Q: What chemical problem does this site on the bacterial small ribosomal subunit protein uS9 pose?

A: It is mostly loops, mixing acidic and basic side chains with exposed backbone and a small hydrophobic patch. A binder must replace the water around those polar groups with suitable partners. All structures and binding outcomes here are computed, with nothing measured.

Q: The target sequence is: MAAVVEEALGTGRRKTSVARVRVRAGSGKITINSRELDEFFRVPQDRNAVLAPLDHCEVRENVDVIIRVHGGGTTGQAGACMQGIARALMKHDSDLEPKLRERNFLSRDSRMKERKKPGLHGARRGTQFSKR

The starting antibody Fv is: VH: DVQLQESGPSLVKPSQTLSLTCSVTGDSITDGYWSWIRKFPGNRLEYMGYVSYDGSTLYNPSLKSRISITRDTSKNQYYLDLNSVTTEDTATYYCANRALEYWGQGTLVTVSA VL: DIVLTQSPATLSVTPGNSVSLSCRASQSVGLRLHWYQQKSHESPRLLIKYARILASGIPSRFRGRGRGTRFRLSINSVETEDFGMYFCQQSKSKLYTFGGGTKLEIK

This is the structural model for those sequences.
């Protein structure tokens, strides 16, 4: 059954990037590590990835999104944010689940990222992984 | 603490342009979406439109040929212009955020000869 | 446009009694229906978000329920400060619309 909660949390991951996302009923504000969206993600492709779940669900102007993201490069961070937003949105408003599944925002898209296999070795970038 | 405050003339003559300013403190208009609403005599509320963080707008179709919502990010202000007013535009005008959670105090604008 | 119809137009109540106000939408708005109180000479005050969520600082005697096209606002044990106008508003459409209001007055 349909439910809306004021605030919901979602975690997204892409490669070594982790995004902790908080979604609230709000007025279309987006903050990433205390910066505005355009300030944090300067590449349009990355910004569009972050906005994609919000735009597809048609809730862009109706929620505030607060993100803490770390690890990896900006493209990986944008993917992590996208997944985290989708997961938070579903918890925020369960009626959004069909739309979120329509574009595979809630699950991995094998065409959009590498398989998680032993062949990736977990090659280590030690200093970045040890920093939180 | 977000605060919004309307300012502008309280009396406008028919056929003129009604111009109002919303001053925002405690938040930046370069983020989010920012609204104008009016309340007619008789308690009817009408959403007039918004300006967004990137300057894009939404206007109520009933006002589209007459309404303009603009902003000045250096002053953290946004503006309502309503052209060619008639006595039917007499109302209390409010600015508010998109969620309609924070409202200005409202300003009564009377359109009268 | 999504039309919101509020009933009754006026509701008279003795303080201490409970009341329920109605809002009907011309098409489904899901849970995207919000309630406001407006007292004389004040700006609207958000009471209920998304049909059922109590806004910050709003007393627990206020309660919202409903989804789709039929919504109610309940006030348990009305207090003297509760008298005034009540409006519903939908945010399903980019163009927000408001109900015509219910005046809550002392009986």
């Amino acid at each position: 059954m349909a439910a809306v909660v004021e605030e919901a949390l979602g975690t997204g991951r892409r490669k070594t990037s982790v995004a902790r996302v908080r979604v609230r009923a709000g007025s279309g504000k987006i903050t990433i590590n205390s910066r505005e969206l355009d300030e944090f993600f300067r590449v349009p492709q990355d910004r569009n990835a972050v906005l994609a779940p919000l735009d597809h669900c048609e809730v862009r102007e109706n929620v505030d999104v607060i993100i803490r993201v770390h690890g990896g490069g900006t493209t990986g961070q944008a993917g992590a944010c996208m997944q985290g937003i989708a997961r938070a949105l579903m918890k925020h408003d369960s009626d959004l689940e069909p739309k979120l599944r329509e574009r595979n925002f809630l699950s991995r898209d094998s065409r959009m990222k590498e398989r998680k296999k032993p062949g990736l070795h977990g090659a280590r970038r030690g200093t970045q992984f040890s920093k939180r | 603490d977000v605060q919004l405050q309307e300012s502008g003339p309280s009396l406008v003559k028919p056929s003129q342009t009604l111009s109002l300013t919303c001053s925002v403190t405690g938040d930046s208009i370069t983020d989010g979406y920012w609204s104008w609403i009016r309340k007619f005599p008789g308690n009817r509320l009408e959403y007039m439109g918004y300006v967004s963080y990137d300057g894009s707008t939404l206007y109520n179709p009933s006002l589209k040929s007459r309404i303009s919502i603009t902003r000045d990010t250096s002053k953290n202000q946004y503006y309502l212009d309503l052209n060619s007013v008639t006595t039917e535009d007499t109302a209390t005008y409010y600015c508010a955020n998109r969620a309609l959670e924070y409202w200005g105090q409202g300003t009564l604008v009377t359109v009268s000869a | 446009d999504i039309v919101l119809t509020q009933s009754p137009a006026t509701l008279s109540v003795t303080p201490g009694n409970s009341v329920s106000l109605s809002c009907r939408a011309s098409q489904s708005v899901g849970l995207r229906l919000h309630w406001y109180q407006q007292k004389s000479h004040e700006s609207p005050r958000l009471l209920i978000k998304y049909a059922r969520i109590l806004a910050s600082g709003i007393p627990s005697r206020f309660r919202g329920r409903g989804r789709g096209t039929r919504f109610r606002l309940s006030i348990n044990s009305v207090e003297t400060e509760d008298f005034g106008m009540y409006f519903c508003q939908q945010s399903k459409s980019k163009l927000y619309t408001f109900g015509g209001g219910t005046k809550l007055e002392i009986k």

How are residues named?

A: H: and L: mark the binder's heavy and light chains, each numbered sequentially; unprefixed residues are the target's. The baseline is the best design so far.

Q: Trial 1 is L:R32N+L:I53R. L:R32 forms a salt bridge with D93, and L:I53 rests against V4, V5 and E6. Is the variant predicted to bind worse than the baseline?

A: Yes, far worse, with no reliable binding geometry. Losing a charge pair and putting a charge beside valines could both contribute.

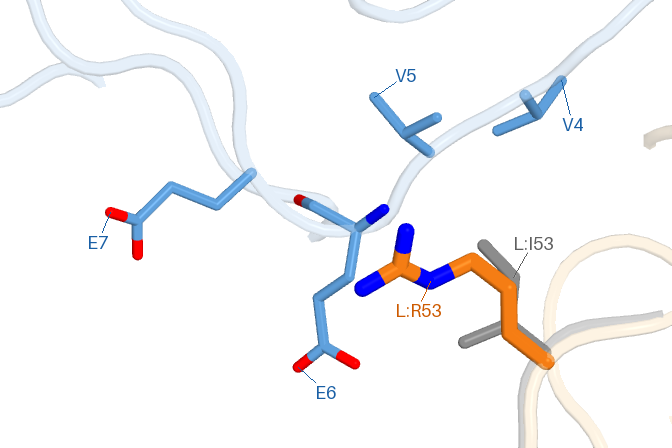
L:I53R on the baseline pose near V4, V5 and E6, with the old side chain gray, the new one orange and target residues blue. Dashes in these pictures mark polar contacts in a single prediction; some don't hold up in repeat predictions, and the text doesn't count them.

Q: Trial 2 is H:Y33R+H:Y53G. H:Y33 hydrogen-bonds backbone to backbone with S27 and contacts G28, R60 and E61; H:Y53 leans on R60. Is my colleague right to expect weaker binding?

A: Yes, the prediction is much weaker, and the complex is uncertain. Plausibly, R60 loses two aromatic neighbours and faces a like charge.

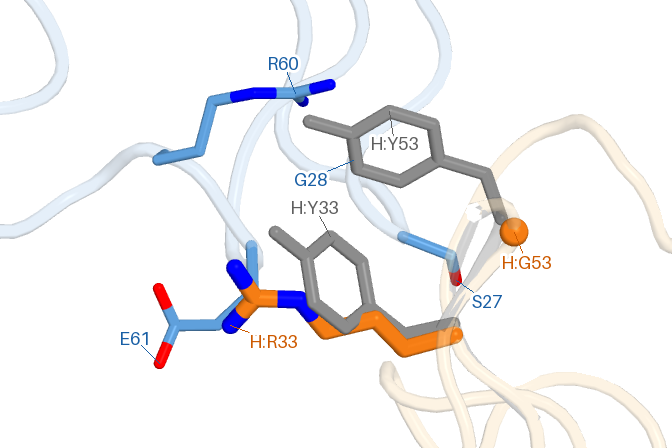
H:Y33R+H:Y53G on the baseline pose near S27, G28, R60 and E61.

Q: Trial 3 is H:R98Y+L:Y96F. H:R98 touches S27 and pairs with E61; L:Y96 hydrogen-bonds to N62. I need at least baseline binding. Does this clear that bar?

A: No, it is predicted to fall far short, without a dependable pose. The substitutions remove a charge and a hydroxyl, so either polar contact may matter.

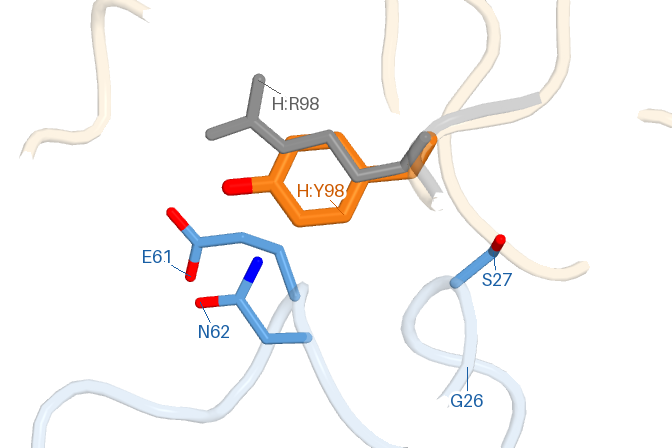
H:R98Y on the baseline pose near S27, E61 and N62.

Q: Trial 4 is H:T30I+H:D31Y+H:A99K. H:T30 hydrogen-bonds to E36. H:D31, also near E36, has a salt bridge to K29 and hydrogen bonds to K29 and I30. H:A99 touches G26 and bonds to S27 through its backbone. Is predicted binding worse?

A: Yes, greatly, and no clear pose emerges. Bulkier side chains may crowd this loop, though none can be singled out.

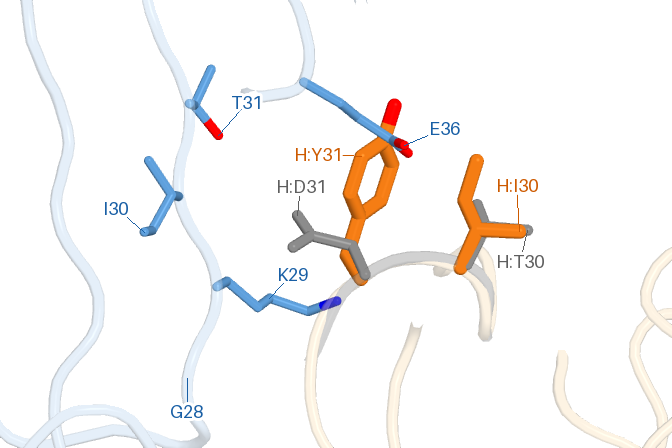
H:D31Y+H:T30I on the baseline pose near K29, I30 and E36.

Q: Trial 5 is H:R98H+H:A99L+L:Y50I. The heavy-chain residues meet G26, S27 and E61; L:Y50 covers V4 and A25 and hydrogen-bonds to the N62 backbone. My colleague expects a loss. Do the predictions agree?

A: Yes, a large one, leaving the arrangement unresolved. Histidine lacks arginine's reach and isoleucine lacks tyrosine's hydroxyl, possibly weakening both chains' hold.

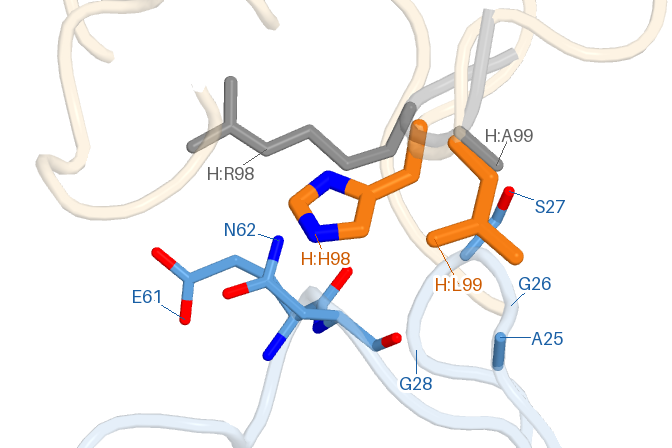
H:R98H+H:A99L on the baseline pose near G26, S27 and E61.

Q: Trial 6 is H:A99L+L:R32H, changing the partners of G26 and S27, and of D93. Does it meet the baseline?

A: No, computed binding is weaker. H:L99 keeps alanine's contacts and H:R98 gains a backbone hydrogen bond to S27. However, L:H32 offers D93 only a hydrogen bond, and L:Y50 loses its bond to N62. The missing salt bridge is a plausible cause.

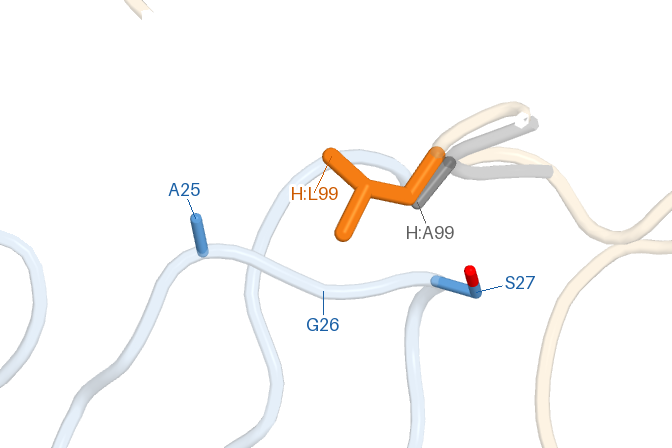
H:A99L beside A25, G26 and S27.

Q: Trial 7 is H:T30K+L:I53L. The threonine bonds to E36, and the isoleucine lies along V4, V5 and E6. Is this modelled as worse?

A: No, it is predicted to be better and becomes the baseline. H:K30 packs against E36, and L:L53 against V4 alone. H:S28 gains a backbone hydrogen bond to K29, while H:D31 loses both its K29 salt bridge and its closeness to E36. Less repulsion around E36 may explain the gain.

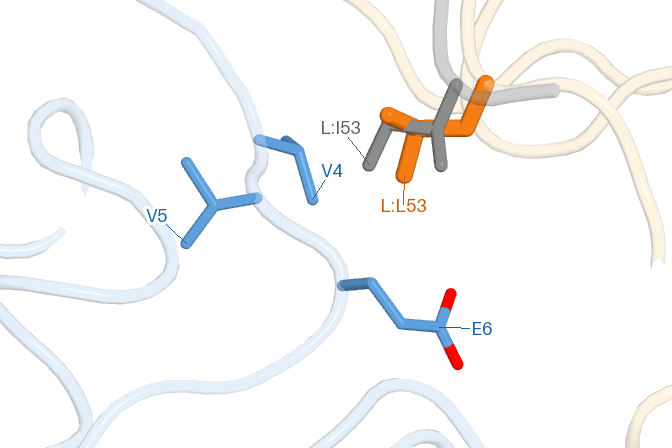
L:I53L beside V4, V5 and E6.

Q: Trial 8 is H:Y53W+H:R98Y. H:Y53 contacts R60, and H:R98 now simply packs against S27 and E61. Is my colleague justified in expecting poorer binding?

A: Yes, it is predicted to be far poorer, with no trustworthy pose. H:R98Y recurs from trial 3, suggesting a ring fits badly there, but tryptophan's bulk could also interfere.

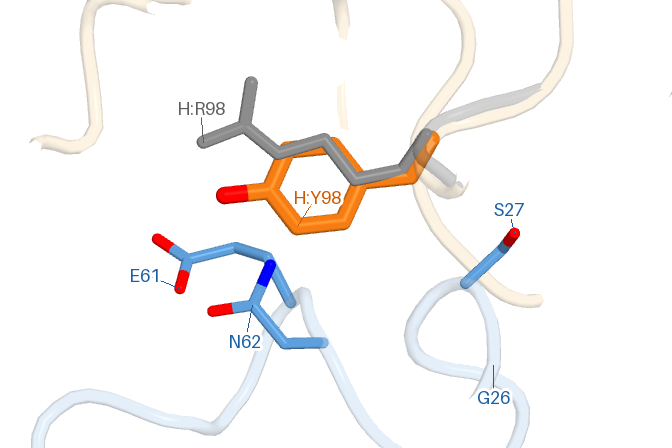
H:R98Y on the baseline pose near G26, S27 and E61.

Q: Trial 9 is H:G32D+H:Y33Q. The glycine grazes S27, G28 and K29; the tyrosine meets S27, G28, R60 and E61. Is this at least as good as the baseline?

A: No, predicted binding drops sharply and placement is uncertain. A side chain replacing glycine may obstruct the backbone's approach, and glutamine lacks the ring's packing surface.

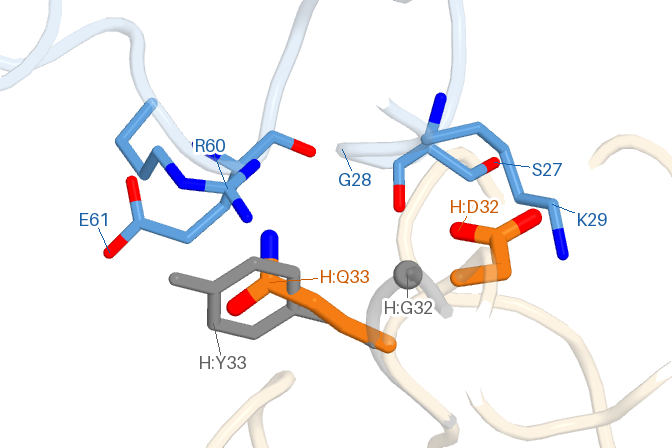
H:Y33Q+H:G32D on the baseline pose near S27, G28, K29, R60 and E61.

Q: Trial 10 is H:S28A+L:R32N. H:S28 bonds to K29 through its backbone, and L:R32 pairs with D93. Is the prediction worse?

A: Yes, much worse, without a settled pose. Alanine retains the backbone groups, so suspicion falls on L:R32N, although it is never tested alone.

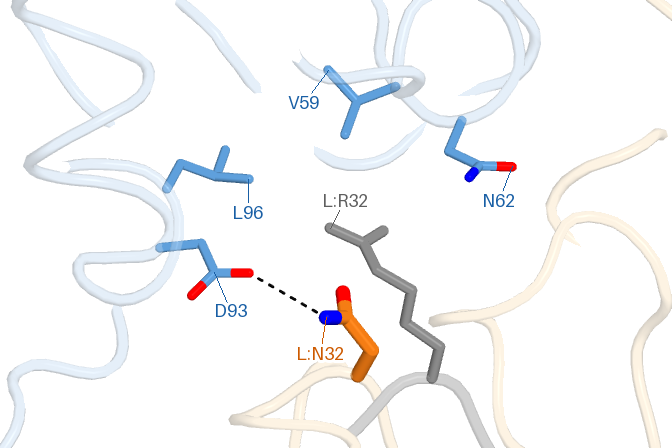
L:R32N near V59, N62, D93 and L96.

Q: Trial 11 is H:K30T+H:S52D+H:A99S. H:K30 touches E36, H:S52 has no lasting target contact, and H:A99 meets G26 and S27. My colleague anticipates weaker binding. Is that the prediction?

A: Yes, by a wide margin, with no credible pose. Threonine is the starting residue and the other changes are small, so the contacts do not explain so large a drop.

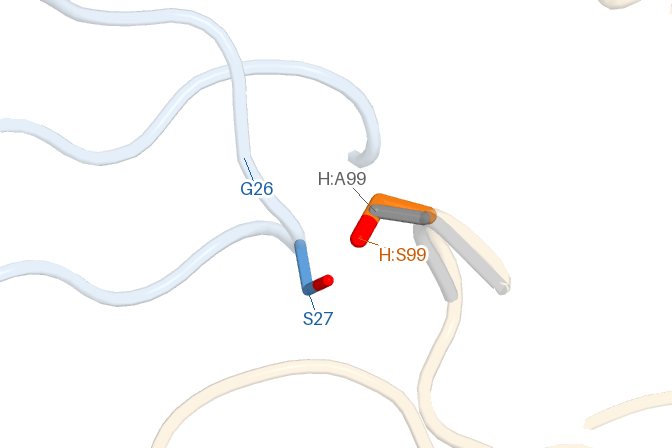
H:A99S on the baseline pose near G26 and S27.

Q: Trial 12 is H:Y33E+H:R98K+H:A99T. All three original residues contact S27, and the first two also touch E61. Does it reach the baseline?

A: No, it is computed to lie far below, with its position undetermined. Glutamate may repel E61, and lysine's preserved charge does not rescue this combination.

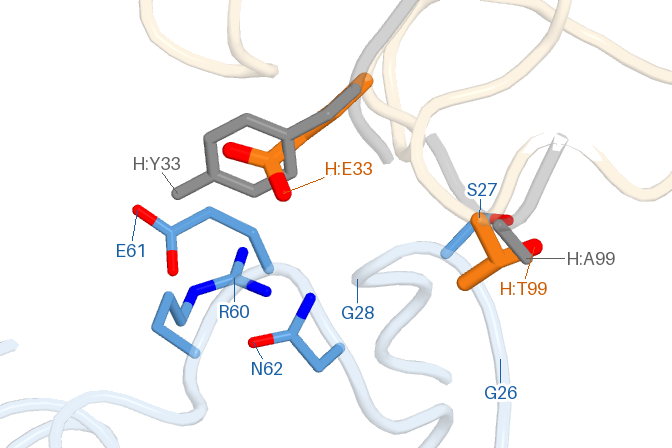
H:Y33E+H:A99T on the baseline pose near G26, S27, R60 and E61.

Q: Trial 13 is H:D31N+H:N97D. H:D31 packs against K29 and hydrogen-bonds to K29 and the I30 backbone; H:N97 touches and hydrogen-bonds to S27. Is binding expected to be worse?

A: No, the prediction improves, and both substitutions carry forward. H:N31 keeps the K29 packing and I30 bond, trading its backbone bond to K29 for one to T31. H:D97 retains the S27 contacts. H:W34 now touches K29 and H:R98 bonds to S27, while H:S28 releases K29. A neutral amide may suit exposed backbone better, but the credit cannot be divided.

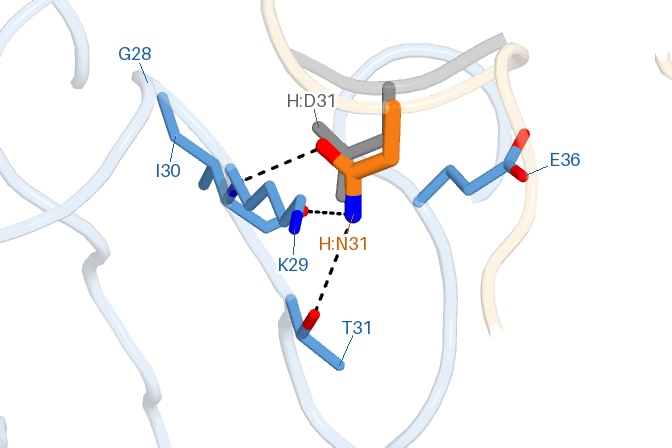
H:D31N beside K29, I30, T31 and E36.

Q: Trial 14 is H:D27T+H:Y53H+L:Y50F. H:D27 pairs with K29, and H:Y53 packs and hydrogen-bonds with R60. L:Y50 contacts V4, A25 and the N62 backbone. Is my colleague right to expect a decline?

A: Yes, modelled binding is weaker. H:T27 offers K29 only a hydrogen bond, H:H53 scarcely reaches R60, and L:F50 keeps the packing but loses N62. These losses probably outweigh the backbone bond H:N31 gains to K29.

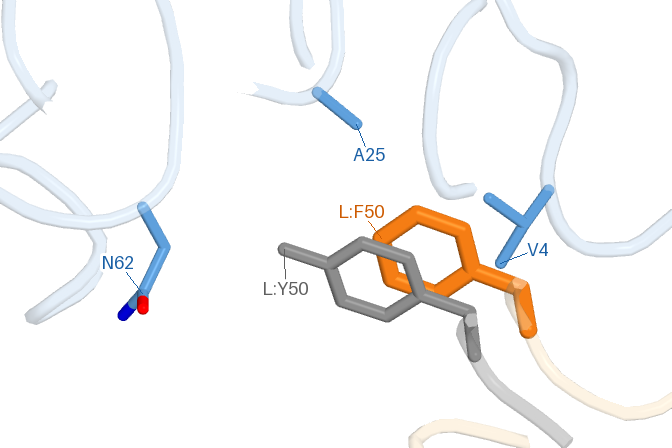
L:Y50F beside V4, A25 and N62.

Q: Trial 15 is H:Y50N+H:R98S. H:Y50 hydrogen-bonds to E61, H:R98 bonds to S27 through its backbone, and both pack against E61. Does this clear the bar?

A: No, it misses badly in the prediction, and no firm pose results. Two shorter side chains probably leave E61 poorly supported.

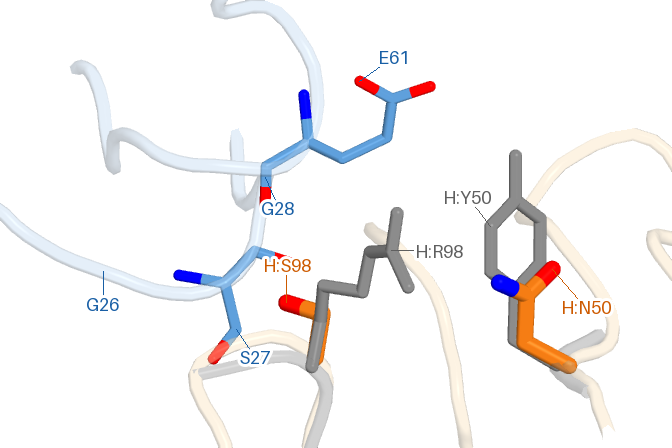
H:R98S+H:Y50N on the baseline pose near S27, G28 and E61.

Q: Trial 16 is H:S28T+H:D54E+L:L31K. H:S28 brushes E36, H:D54 has no stable target contact, and L:L31 rests on A3 and V4. Is it predicted to bind worse?

A: No, better, making it the new baseline. H:T28 still only brushes E36, but the longer H:E54 forms a salt bridge with R60. L:K31 keeps V4, hydrogen-bonds to the A2 backbone and pairs with D93 and D95. The new charge pairs likely outweigh the packing lost by H:D27, H:K30 and H:Y53.

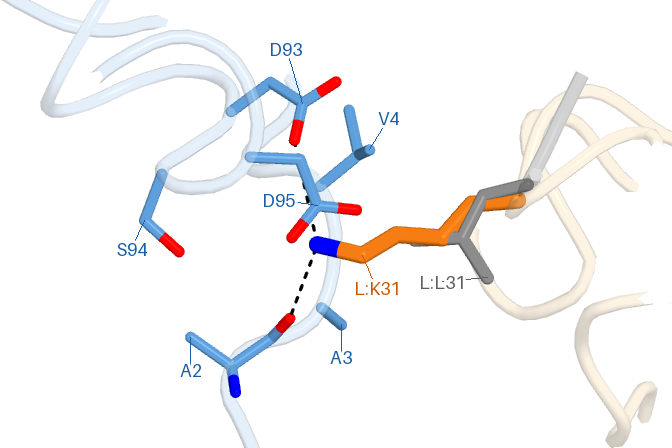
L:L31K beside A2, V4, D93 and D95.

Q: Which design is best overall?

A: The trial 16 design, carrying H:S28T+H:T30K+H:D31N+H:D54E+H:N97D+L:L31K+L:I53L. It is predicted to bind far better than the start, with a confidently modelled interface.

Its sequence is: VH: DVQLQESGPSLVKPSQTLSLTCSVTGDTIKNGYWSWIRKFPGNRLEYMGYVSYEGSTLYNPSLKSRISITRDTSKNQYYLDLNSVTTEDTATYYCADRALEYWGQGTLVTVSA VL: DIVLTQSPATLSVTPGNSVSLSCRASQSVGKRLHWYQQKSHESPRLLIKYARLLASGIPSRFRGRGRGTRFRLSINSVETEDFGMYFCQQSKSKLYTFGGGTKLEIK

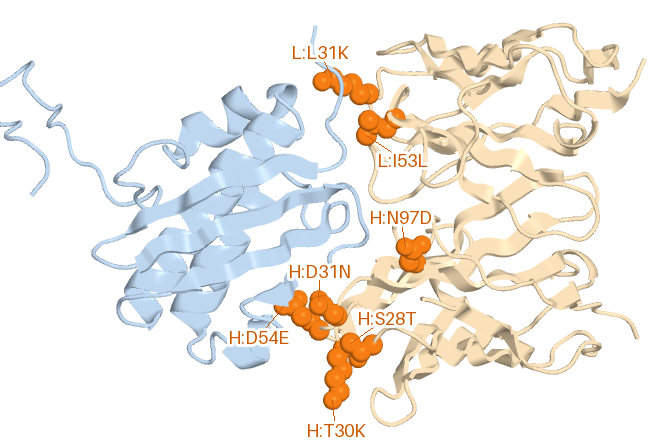
The final complex, with the target pale blue, the binder pale orange and side chains differing from the start as orange spheres.

Q: What does this target want from a binder?

A: The predictions favor matched charges around a close fit to the G26 to K29 loop. L:K31, L:R32 and L:R67 meet D93 and D95, L:K49 meets E6, and L:K94 meets E61. Acidic H:D27 and H:E54 pair with K29 and R60.

Centrally, they favor keeping H:Y33 and H:R98 against S27 and E61, with tyrosines at H:50, H:53 and L:96 bonding to E61, R60 and N62. Compact H:N31, H:D97 and H:A99 fit along the loop, while L:Y50 and L:L53 give V4 hydrophobic cover.

They argue against replacing H:Y33, H:R98 or L:R32, or stripping polar partners from K29, R60 and N62. Every trial changes several residues, however, so each single-position preference remains an inference.